# A helical minibinder against a Desulfacinum tetratricopeptide repeat protein

The starting design was a 63-residue minibinder that laid two helices against a mostly helical patch of its target, a tetratricopeptide repeat-containing protein from Desulfacinum.

Target: MKPQLRTVCLQVLTLFTASVLAGCAPRTMVSLPGPWTPAPRGPAVEAPREAIPAPPARGEIREEDIESPAEGPALKKAPEPSPQYLASLRLVEEGDRALGSGDVDGAVALYEQAVQVDGYNGRAFLGLAKAWRAKGFAARSLEFARKAEILLQHDPARLKETYLLEADLYGRLGDASMEAAYQRKAQRLP

Starting binder: GLSPGELQAFQQALVRMEQQAREAEELLANATGDGDREVLREKAEYHRRLVRDHRRRIARLSQ

Predicted complex (target, then binder):
């Protein structure tokens, strides 16, 4: 039939697997490798694994969910203190304590629970980004930092923290241009 | 002290987490390779722990 078409399809699948790479590849993983994924050999950017991540293809925040809340006040005004947000914040605070004590895997589990309780809690995604950076997975960390950035537009202190984190992550990934850009974004915030 | 709304939020999240744990167990039960089985066992164990810890949290905070 068309070997060229099959080859292209296989290459596309390989690229998706390589993009998912971060889950199992030398980089990391598409999967949300929480503690449930086998520990990547550090610094495993990843060896590829069966990194088919439960949340990753769609994530815990779907693209539609981001778009829906983003068009309204959620991105520019503080979210109202819904019961979901308040419950989620309890888990974020517990995760922050775990992370500060060096229990990075426990922190990831707590932040993931916080996202399950309220998928729009940008502080939970900021926590995930910090925890995955601590595990040495810069690309995974950056994915969460970008979600946090979208959700924290109303919170300049957390947004500044997120920009500084993104700058550091771009530096670790070898992108000095983006590193500098995000440092400048952070400097514009109080 | 959880408010009733906060308790409901935890309970709704528990339903989703229980579904994730069931899905992880099904993947493990259908695993055919030793390497895949080990990865899926760790995934199922992780989700079981999340459900257990979340249930304990609800019980503690409901008192």
């Amino acid at each position: 039939m068309k070997p060229q078409l099959r080859t292209v399809c296989l290459q596309v699948l390989t690229l998706f697997t390589a993009s998912v790479l971060a889950g199992c590849a030398p980089r990391t993983m598409v999967s949300l490798p929480g503690p449930w994924t086998p520990a990547p050999r550090g610094p495993a950017v990843e060896a590829p694994r069966e990194a088919i991540p439960a949340p990753p293809a769609r994530g815990e925040i779907r693209e539609e969910d981001i778009e829906s809340p983003a068009e309204g006040p959620a991105l520019k005004k503080a979210p109202e203190p819904s019961p979901q947000y308040l419950a989620s914040l309890r888990l974020v605070e517990e995760g922050d304590r775990a992370l500060g004590s060096g229990d990075v895997d426990g922190a990831v589990a707590l932040y993931e629970q916080a996202v399950q309780v309220d998928g729009y809690n940008g502080r939970a995604f900021l926590g995930l980004a910090k925890a995955w950076r601590a595990k040495g997975f810069a690309a995974r960390s950056l994915e969460f930092a970008r979600k946090a950035e979208i959700l924290l537009q109303h919170d300049p202190a957390r947004l500044k923290e997120t920009y500084l984190l993104e700058a550091d992550l771009y530096g670790r990934l070898g992108d000095a241009s983006m590193e500098a850009a995000y440092q400048r974004k952070a400097q514009r915030l109080p | 002290g959880l408010s009733p709304g906060e308790l409901q939020a935890f309970q709704q999240a528990l339903v989703r987490m229980e579904q994730q744990a069931r899905e992880a167990e099904e993947l493990l039960a259908n695993a055919t390779g030793d390497g895949d089985r080990e990865v899926l066992r760790e995934k199922a164990e992780y989700h079981r722990r999340l459900v257990r810890d979340h249930r304990r949290r609800i019980a503690r905070l409901s008192q």

Every structure and every effect on binding described here came from computational prediction, with no laboratory test behind it.

On the binder's helix 1, Glu6 paired with the target's Arg90, and Phe10 covered a largely nonpolar surface including the target's Ala87, Leu91 and Val117. Helix 2 ran from the target's Trp36 past Glu112 and Gln113 to Glu94. Each new design was compared with the baseline, the best design up to that point.

## Along helix 2

The first substitution was Y46D. The binder's Tyr46 had packed against the target's Pro35, Trp36, Ala109 and Glu112, also hydrogen bonding to Glu112. The change was predicted to hurt binding severely, and no reliable pose emerged. Aspartate probably gave up the ring's broad packing surface while bringing a negative charge close to the target's glutamate.

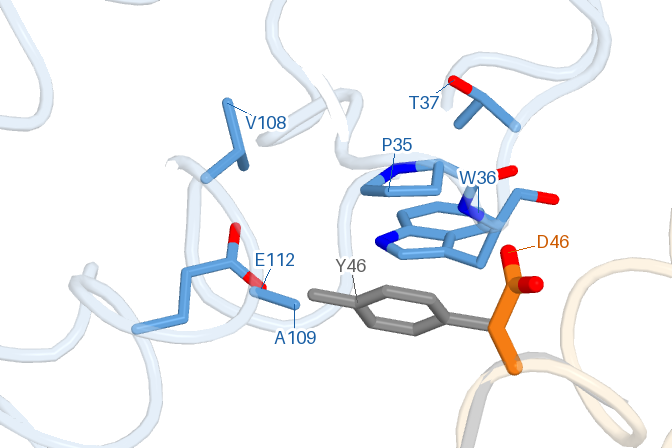
Y46D laid onto the earlier pose near the target's Pro35, Trp36, Ala109 and Glu112, with the old side chain gray, the new one orange and target residues blue. Only one of the repeated predictions is pictured each time, with dashes for its possible hydrogen bonds; the discussion ignores those that don't recur across predictions.

R57Q altered a helix 2 arginine that lay against the target's Leu91, formed a salt bridge with Glu94 and hydrogen bonded to Gln113. This binder was expected to bind more avidly than the baseline, and replaced it. Gln57 kept the Leu91 contact and hydrogen bonded to Glu94. As the pose shifted, the binder's Arg60 took over the salt bridge, while its Gln20 lost a hydrogen bond to the target's Gln116 and its Leu50 left Ala109. A smaller residue may have let the helix settle better without sacrificing the charge pair.

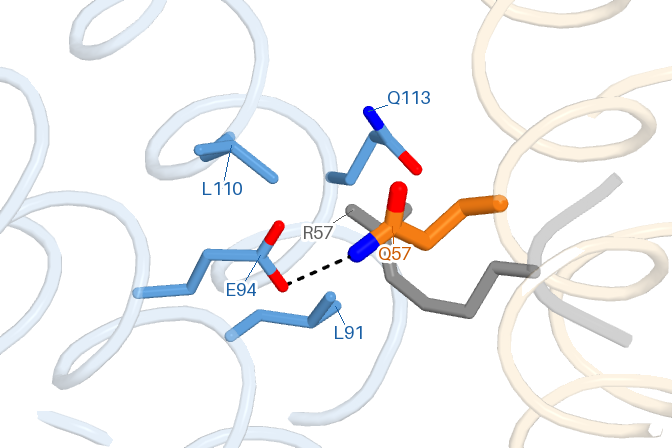
R57Q with the target's Leu91, Glu94, Leu110 and Gln113.

Y46W and L50K came together on helix 2. Tyr46 now rested on the target's Pro56 and Glu112, and Leu50 on its Glu112, Gln113 and Gln116. In the model, the pair strongly disfavored complex formation. Trp46 lay against the target's Trp36 instead, Lys50 only grazed Gln116, and the binder's His54 stopped packing on Gln113. Helix 2 seemed to have lost its close fit, though neither substitution could be blamed alone.

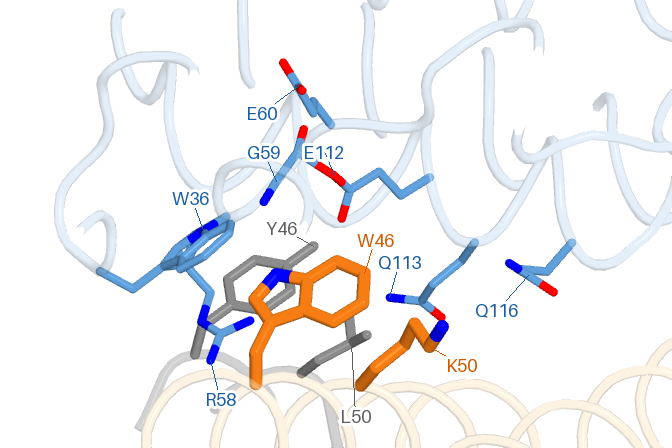
Y46W and L50K with target residues including Trp36, Glu112, Gln113 and Gln116.

## Across both helices

F10Q and H54R touched one helix each. The binder's Phe10 had covered the target's Ala87, Leu91 and Val117, while His54 packed against and hydrogen bonded to the target's Gln113. The predicted effect on binding was a large decrease, with no dependable pose. A polar amide may have suited the nonpolar patch poorly, or a long arginine may not have fitted beside Gln113.

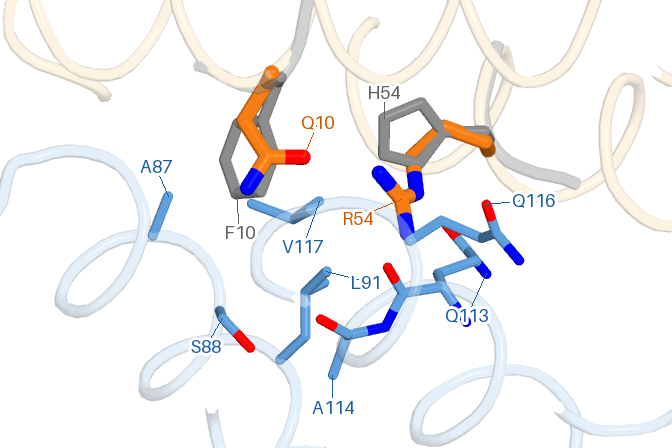
F10Q and H54R laid onto the earlier pose near the target's Ala87, Leu91, Gln113 and Val117.

D36N removed a charge from a helix 2 position with no persistent target contact. The change was predicted to be neutral for binding, so the baseline stayed. The pose moved, but Asn36 also stayed clear of the target, which probably explained the indifference.

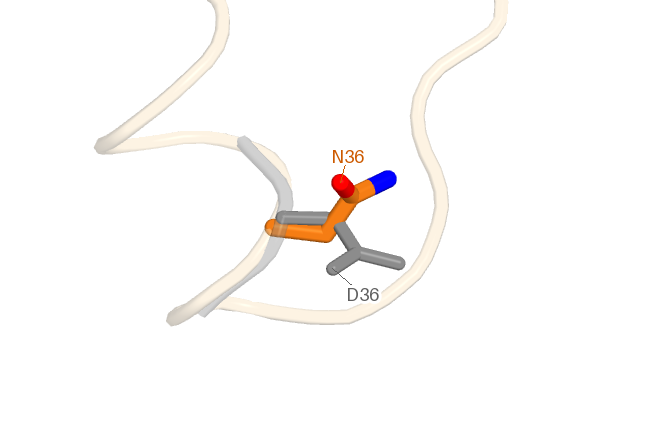
D36N, with the old binder laid onto the new pose and no target residue close enough to draw.

## Around the target's Arg90 and Gln84

E6H replaced the helix 1 glutamate that sat on the target's Ala87 and paired with Arg90. This binder was expected to bind less avidly than the baseline. His6 packed against the target's Leu86 and Ala87 but made no salt bridge, and the binder's Leu2 lost contact with Arg90. In the shifted pose, the binder's Glu38 and Glu42 paired with the target's Arg41, which apparently did not make up for the losses at Arg90.

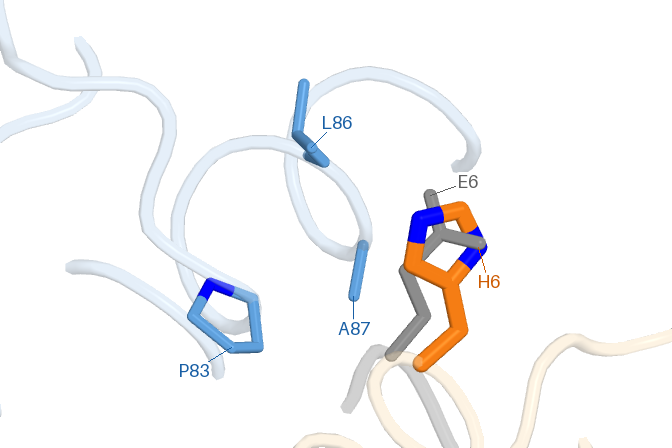
E6H near the target's Pro83, Leu86 and Ala87, with the old binder laid onto the new pose.

E6D shortened the same glutamate, and was combined with R16L, which replaced a helix 1 arginine hydrogen bonded to the backbone of the target's Gln116. Together they were computed to disfavor complex formation heavily, leaving no trustworthy pose. Aspartate kept the charge but may have lacked the reach for Arg90. Leucine's side chain could not donate a hydrogen bond, and this design did not separate the two effects.

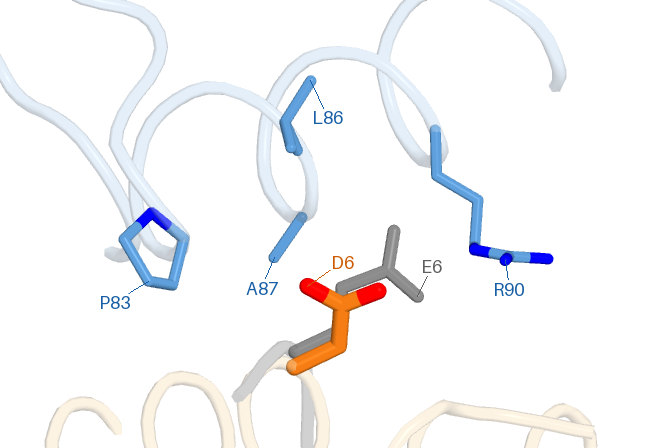
E6D laid onto the earlier pose near the target's Pro83, Leu86, Ala87 and Arg90.

Q12A and K43D changed two fringe residues of the binder, which had only brushed the target's Gln84 and Trp36, respectively. Predicted binding fell sharply. Neither new residue held a target contact, and the pose shifted to put the binder's Phe10 against the target's Arg90. The contacts did not explain so large a drop.

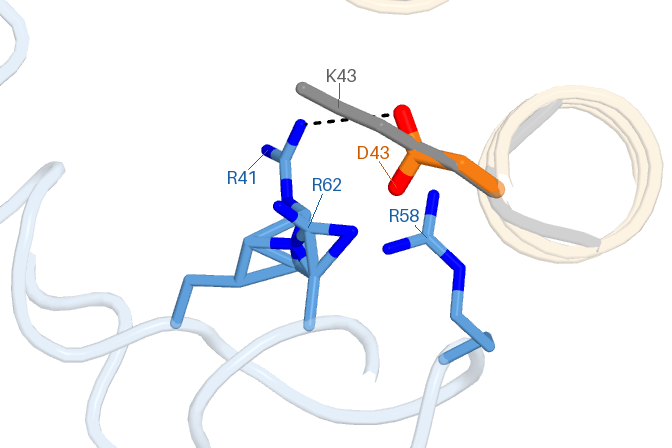
K43D near the target's Arg41, Arg58 and Arg62, with the old binder laid onto the new pose.

Q12L changed the glutamine beside the target's Gln84 on its own. The substitution was predicted to be neutral and was not kept. Leu12 made no lasting contact in the shifted pose. Glutamine thus seemed dispensable here, casting some suspicion on K43D in the previous design, although alanine and leucine need not behave alike.

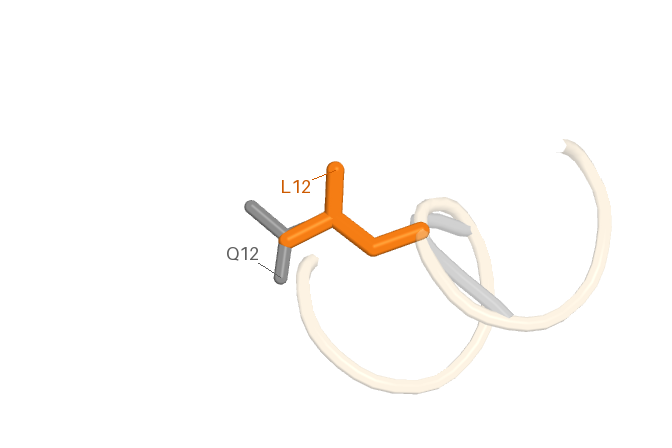
Q12L, with the old binder laid onto the new pose and no target residue within drawing range.

E6Q and L50A altered both the binder's partner for the target's Arg90 and its leucine over Glu112, Gln113 and Gln116. This design was expected to bind far less avidly than the baseline. Gln6 packed on the target's Leu86 and Ala87 and hydrogen bonded to Arg90, but offered no charge. Ala50 lost hold of the target, and the binder's His54 again stopped packing on Gln113. That had also happened with Lys50, suggesting that leucine helped seat this stretch, though both tests included another substitution.

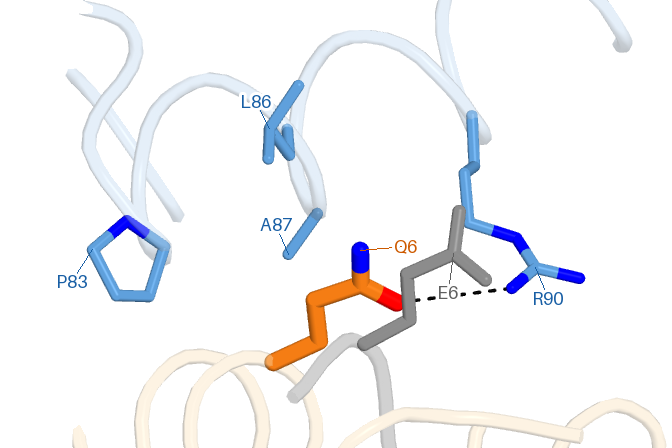
E6Q with the target's Pro83, Leu86, Ala87 and Arg90.

## The face of helix 1

A9T enlarged a binder alanine that rested on the target's Gln84. The model suggested that complex formation was largely unaffected, and the baseline stood. Thr9 added a contact with the target's Ala87, but the binder's Glu6 slipped off that residue and its Leu2 left Arg90. The gain and losses may have cancelled.

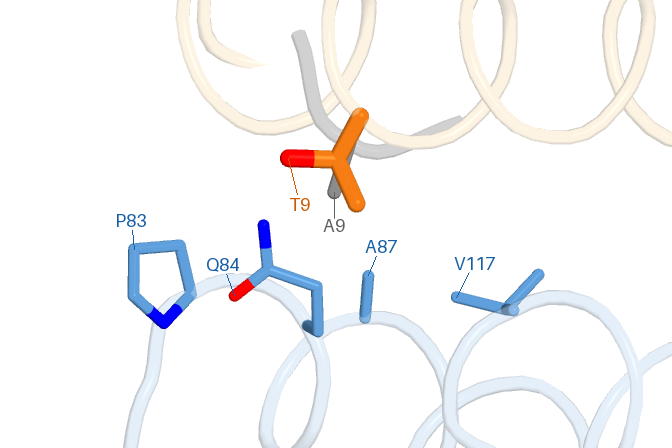
A9T with the target's Pro83, Gln84, Ala87 and Val117.

F10L and Q12E changed the binder's ring over the target's Ala87, Leu91 and Val117, along with the glutamine skimming Gln84. Predicted binding increased, and this design became the baseline. Leu10 retained Ala87 and Val117 but not Leu91, and Glu12 still only skimmed Gln84. The pose shifted, and the binder's Gln57 lost its hydrogen bond to the target's Glu94. Leucine may have fitted more snugly while staying nonpolar, but the contacts offered no clear explanation, and neither substitution was tested alone.

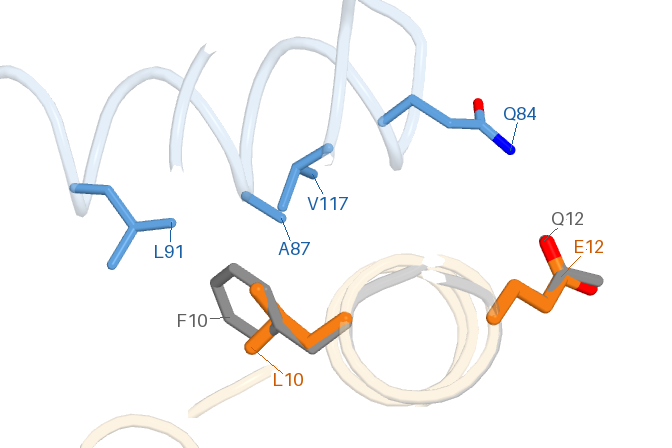
F10L and Q12E near the target's Gln84, Ala87, Leu91 and Val117, with the old binder laid onto the new pose.

## The outer surface and the end of helix 2

Q11E and R48Q changed one residue on each helix, neither in steady contact with the target. The pair was predicted to be neutral for binding and was not carried forward. Both new side chains remained off the interface, where the more negative charge apparently mattered little.

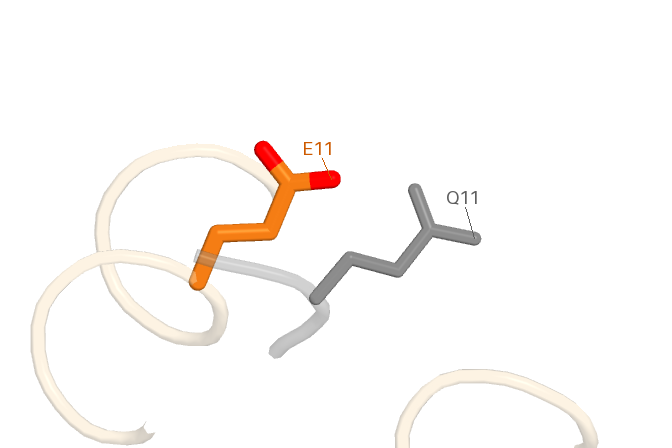
Q11E, with no target residue near enough to draw.

R56K and Q57S altered neighbors on helix 2. Arg56 had no regular target contact, while Gln57 now packed against the target's Leu91 and Leu110. This binder was expected to bind more avidly than the baseline and took its place. Lys56 stayed off the target, while Ser57 traded the leucine contacts for a hydrogen bond to the target's Gln113 in a shifted pose. Serine was the likelier contributor, in line with the earlier benefit of shrinking this position, but its effect was not isolated.

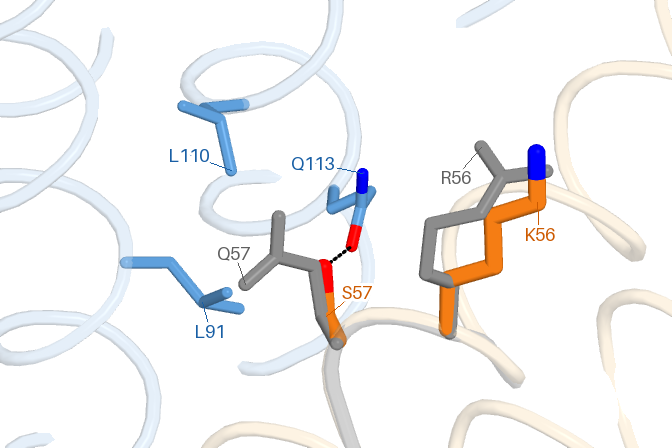
Q57S and R56K near the target's Leu91, Leu110 and Gln113, with the old binder laid onto the new pose.

## The rim of the interface

Q20I and A31F replaced a helix 1 glutamine that just reached the target's Gln116 and a binder loop alanine away from the interface. Complex formation was computed to be about as favorable as before, so neither was kept. The pose moved, but neither nonpolar side chain found a target surface to cover, so the added bulk probably went unused.

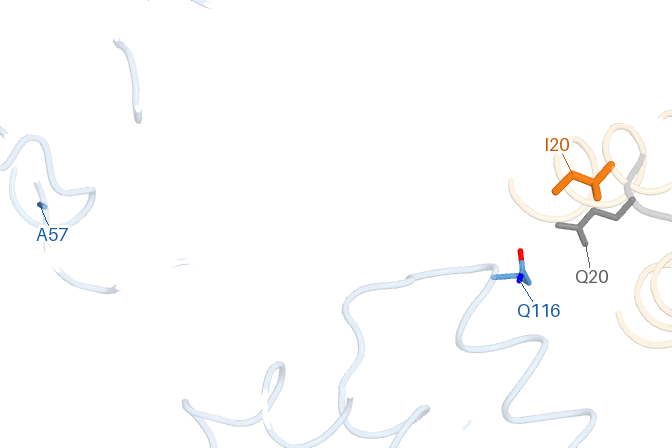
Q20I with the target's Ala57 and Gln116.

R49E reversed the charge of a helix 2 residue that lightly touched the target's Glu112. Predicted binding showed no real change, and the baseline remained. Glu49 made no steady contact after the pose shifted, suggesting that this position was too peripheral for its charge to count.

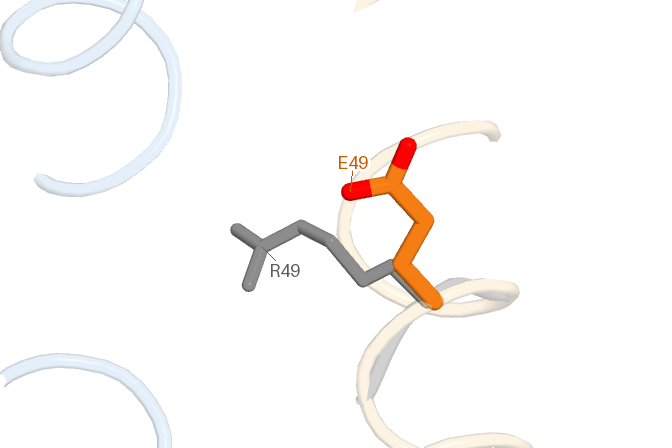
R49E, with the old binder laid onto the new pose and no target residue close enough to show.

R16S shortened the binder arginine that hydrogen bonded to the backbone of the target's Gln116. The change was predicted to be neutral and was not adopted. Ser16 lost the bond, but in the shifted pose the binder's Gln20 hydrogen bonded to Gln116 and its Lys43 packed on the target's Trp36, perhaps compensating. This pointed toward E6D as the trouble in the earlier pairing with R16L, although both the replacement and the baseline differed.

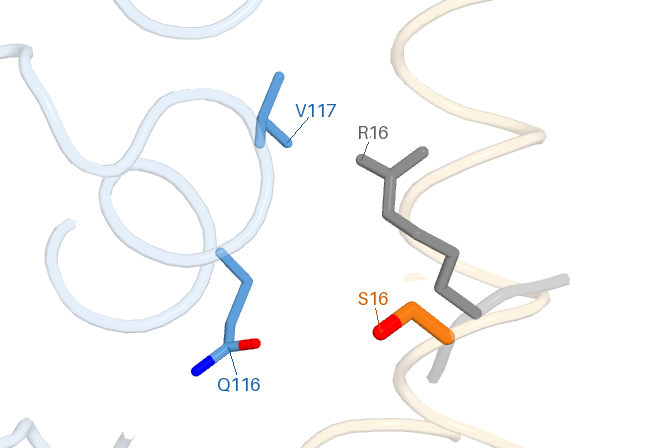
R16S with the target's Gln116 and Val117.

G1H and L27K changed the binder's first residue, whose backbone hydrogen bonded to the target's Arg90, and a helix 1 leucine off the interface. This design was expected to bind about as avidly as the baseline, which stayed. Despite a shift in pose, His1 kept the bond, presumably because it needed no particular side chain, and Lys27 made no stable contact.

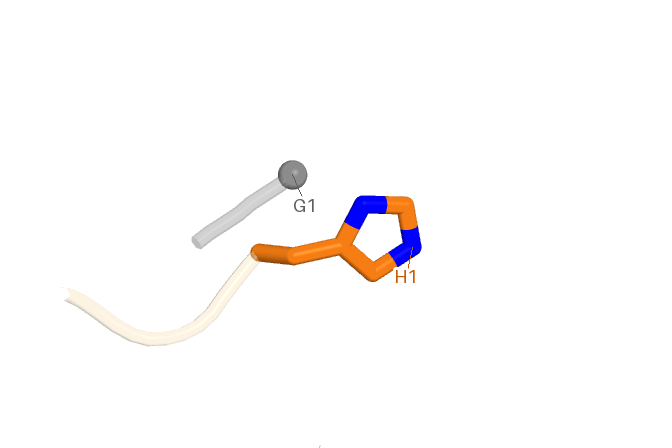
G1H, with no target residue close enough to draw.

## What the target wants from a binder

The best design overall carried F10L, Q12E, R56K and R57S, the last by way of glutamine. It had a confidently modelled interface and was predicted to bind far better than the starting design.

Final binder: GLSPGELQALQEALVRMEQQAREAEELLANATGDGDREVLREKAEYHRRLVRDHRKSIARLSQ

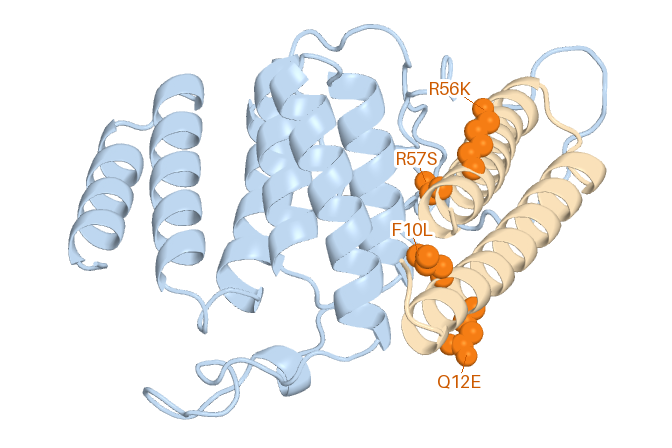
The final complex, with the target pale blue, the binder pale orange and side chains that differ from the start as orange spheres.

On helix 1, the predictions favored glutamate at position 6, with the charge and reach to pair with the target's Arg90, and a nonpolar residue such as leucine at position 10, over the target's Ala87 and Val117. On helix 2, they favored keeping Tyr46 against the target's Glu112, Leu50 across Gln113 and Gln116, and His54 hydrogen bonded to Gln113. Position 57 did best with a small polar side chain, with the binder's Arg60 supplying the salt bridge to the target's Glu94.

The clearest substitutions to avoid were aspartate at binder position 46 and histidine at 6, each predicted to weaken binding on its own. Aspartate or glutamine at 6, glutamine at 10, aspartate at 43, tryptophan at 46, lysine or alanine at 50 and arginine at 54 were also suspect, but appeared only in paired substitutions. Most changes on the rim and outer surface made little predicted difference.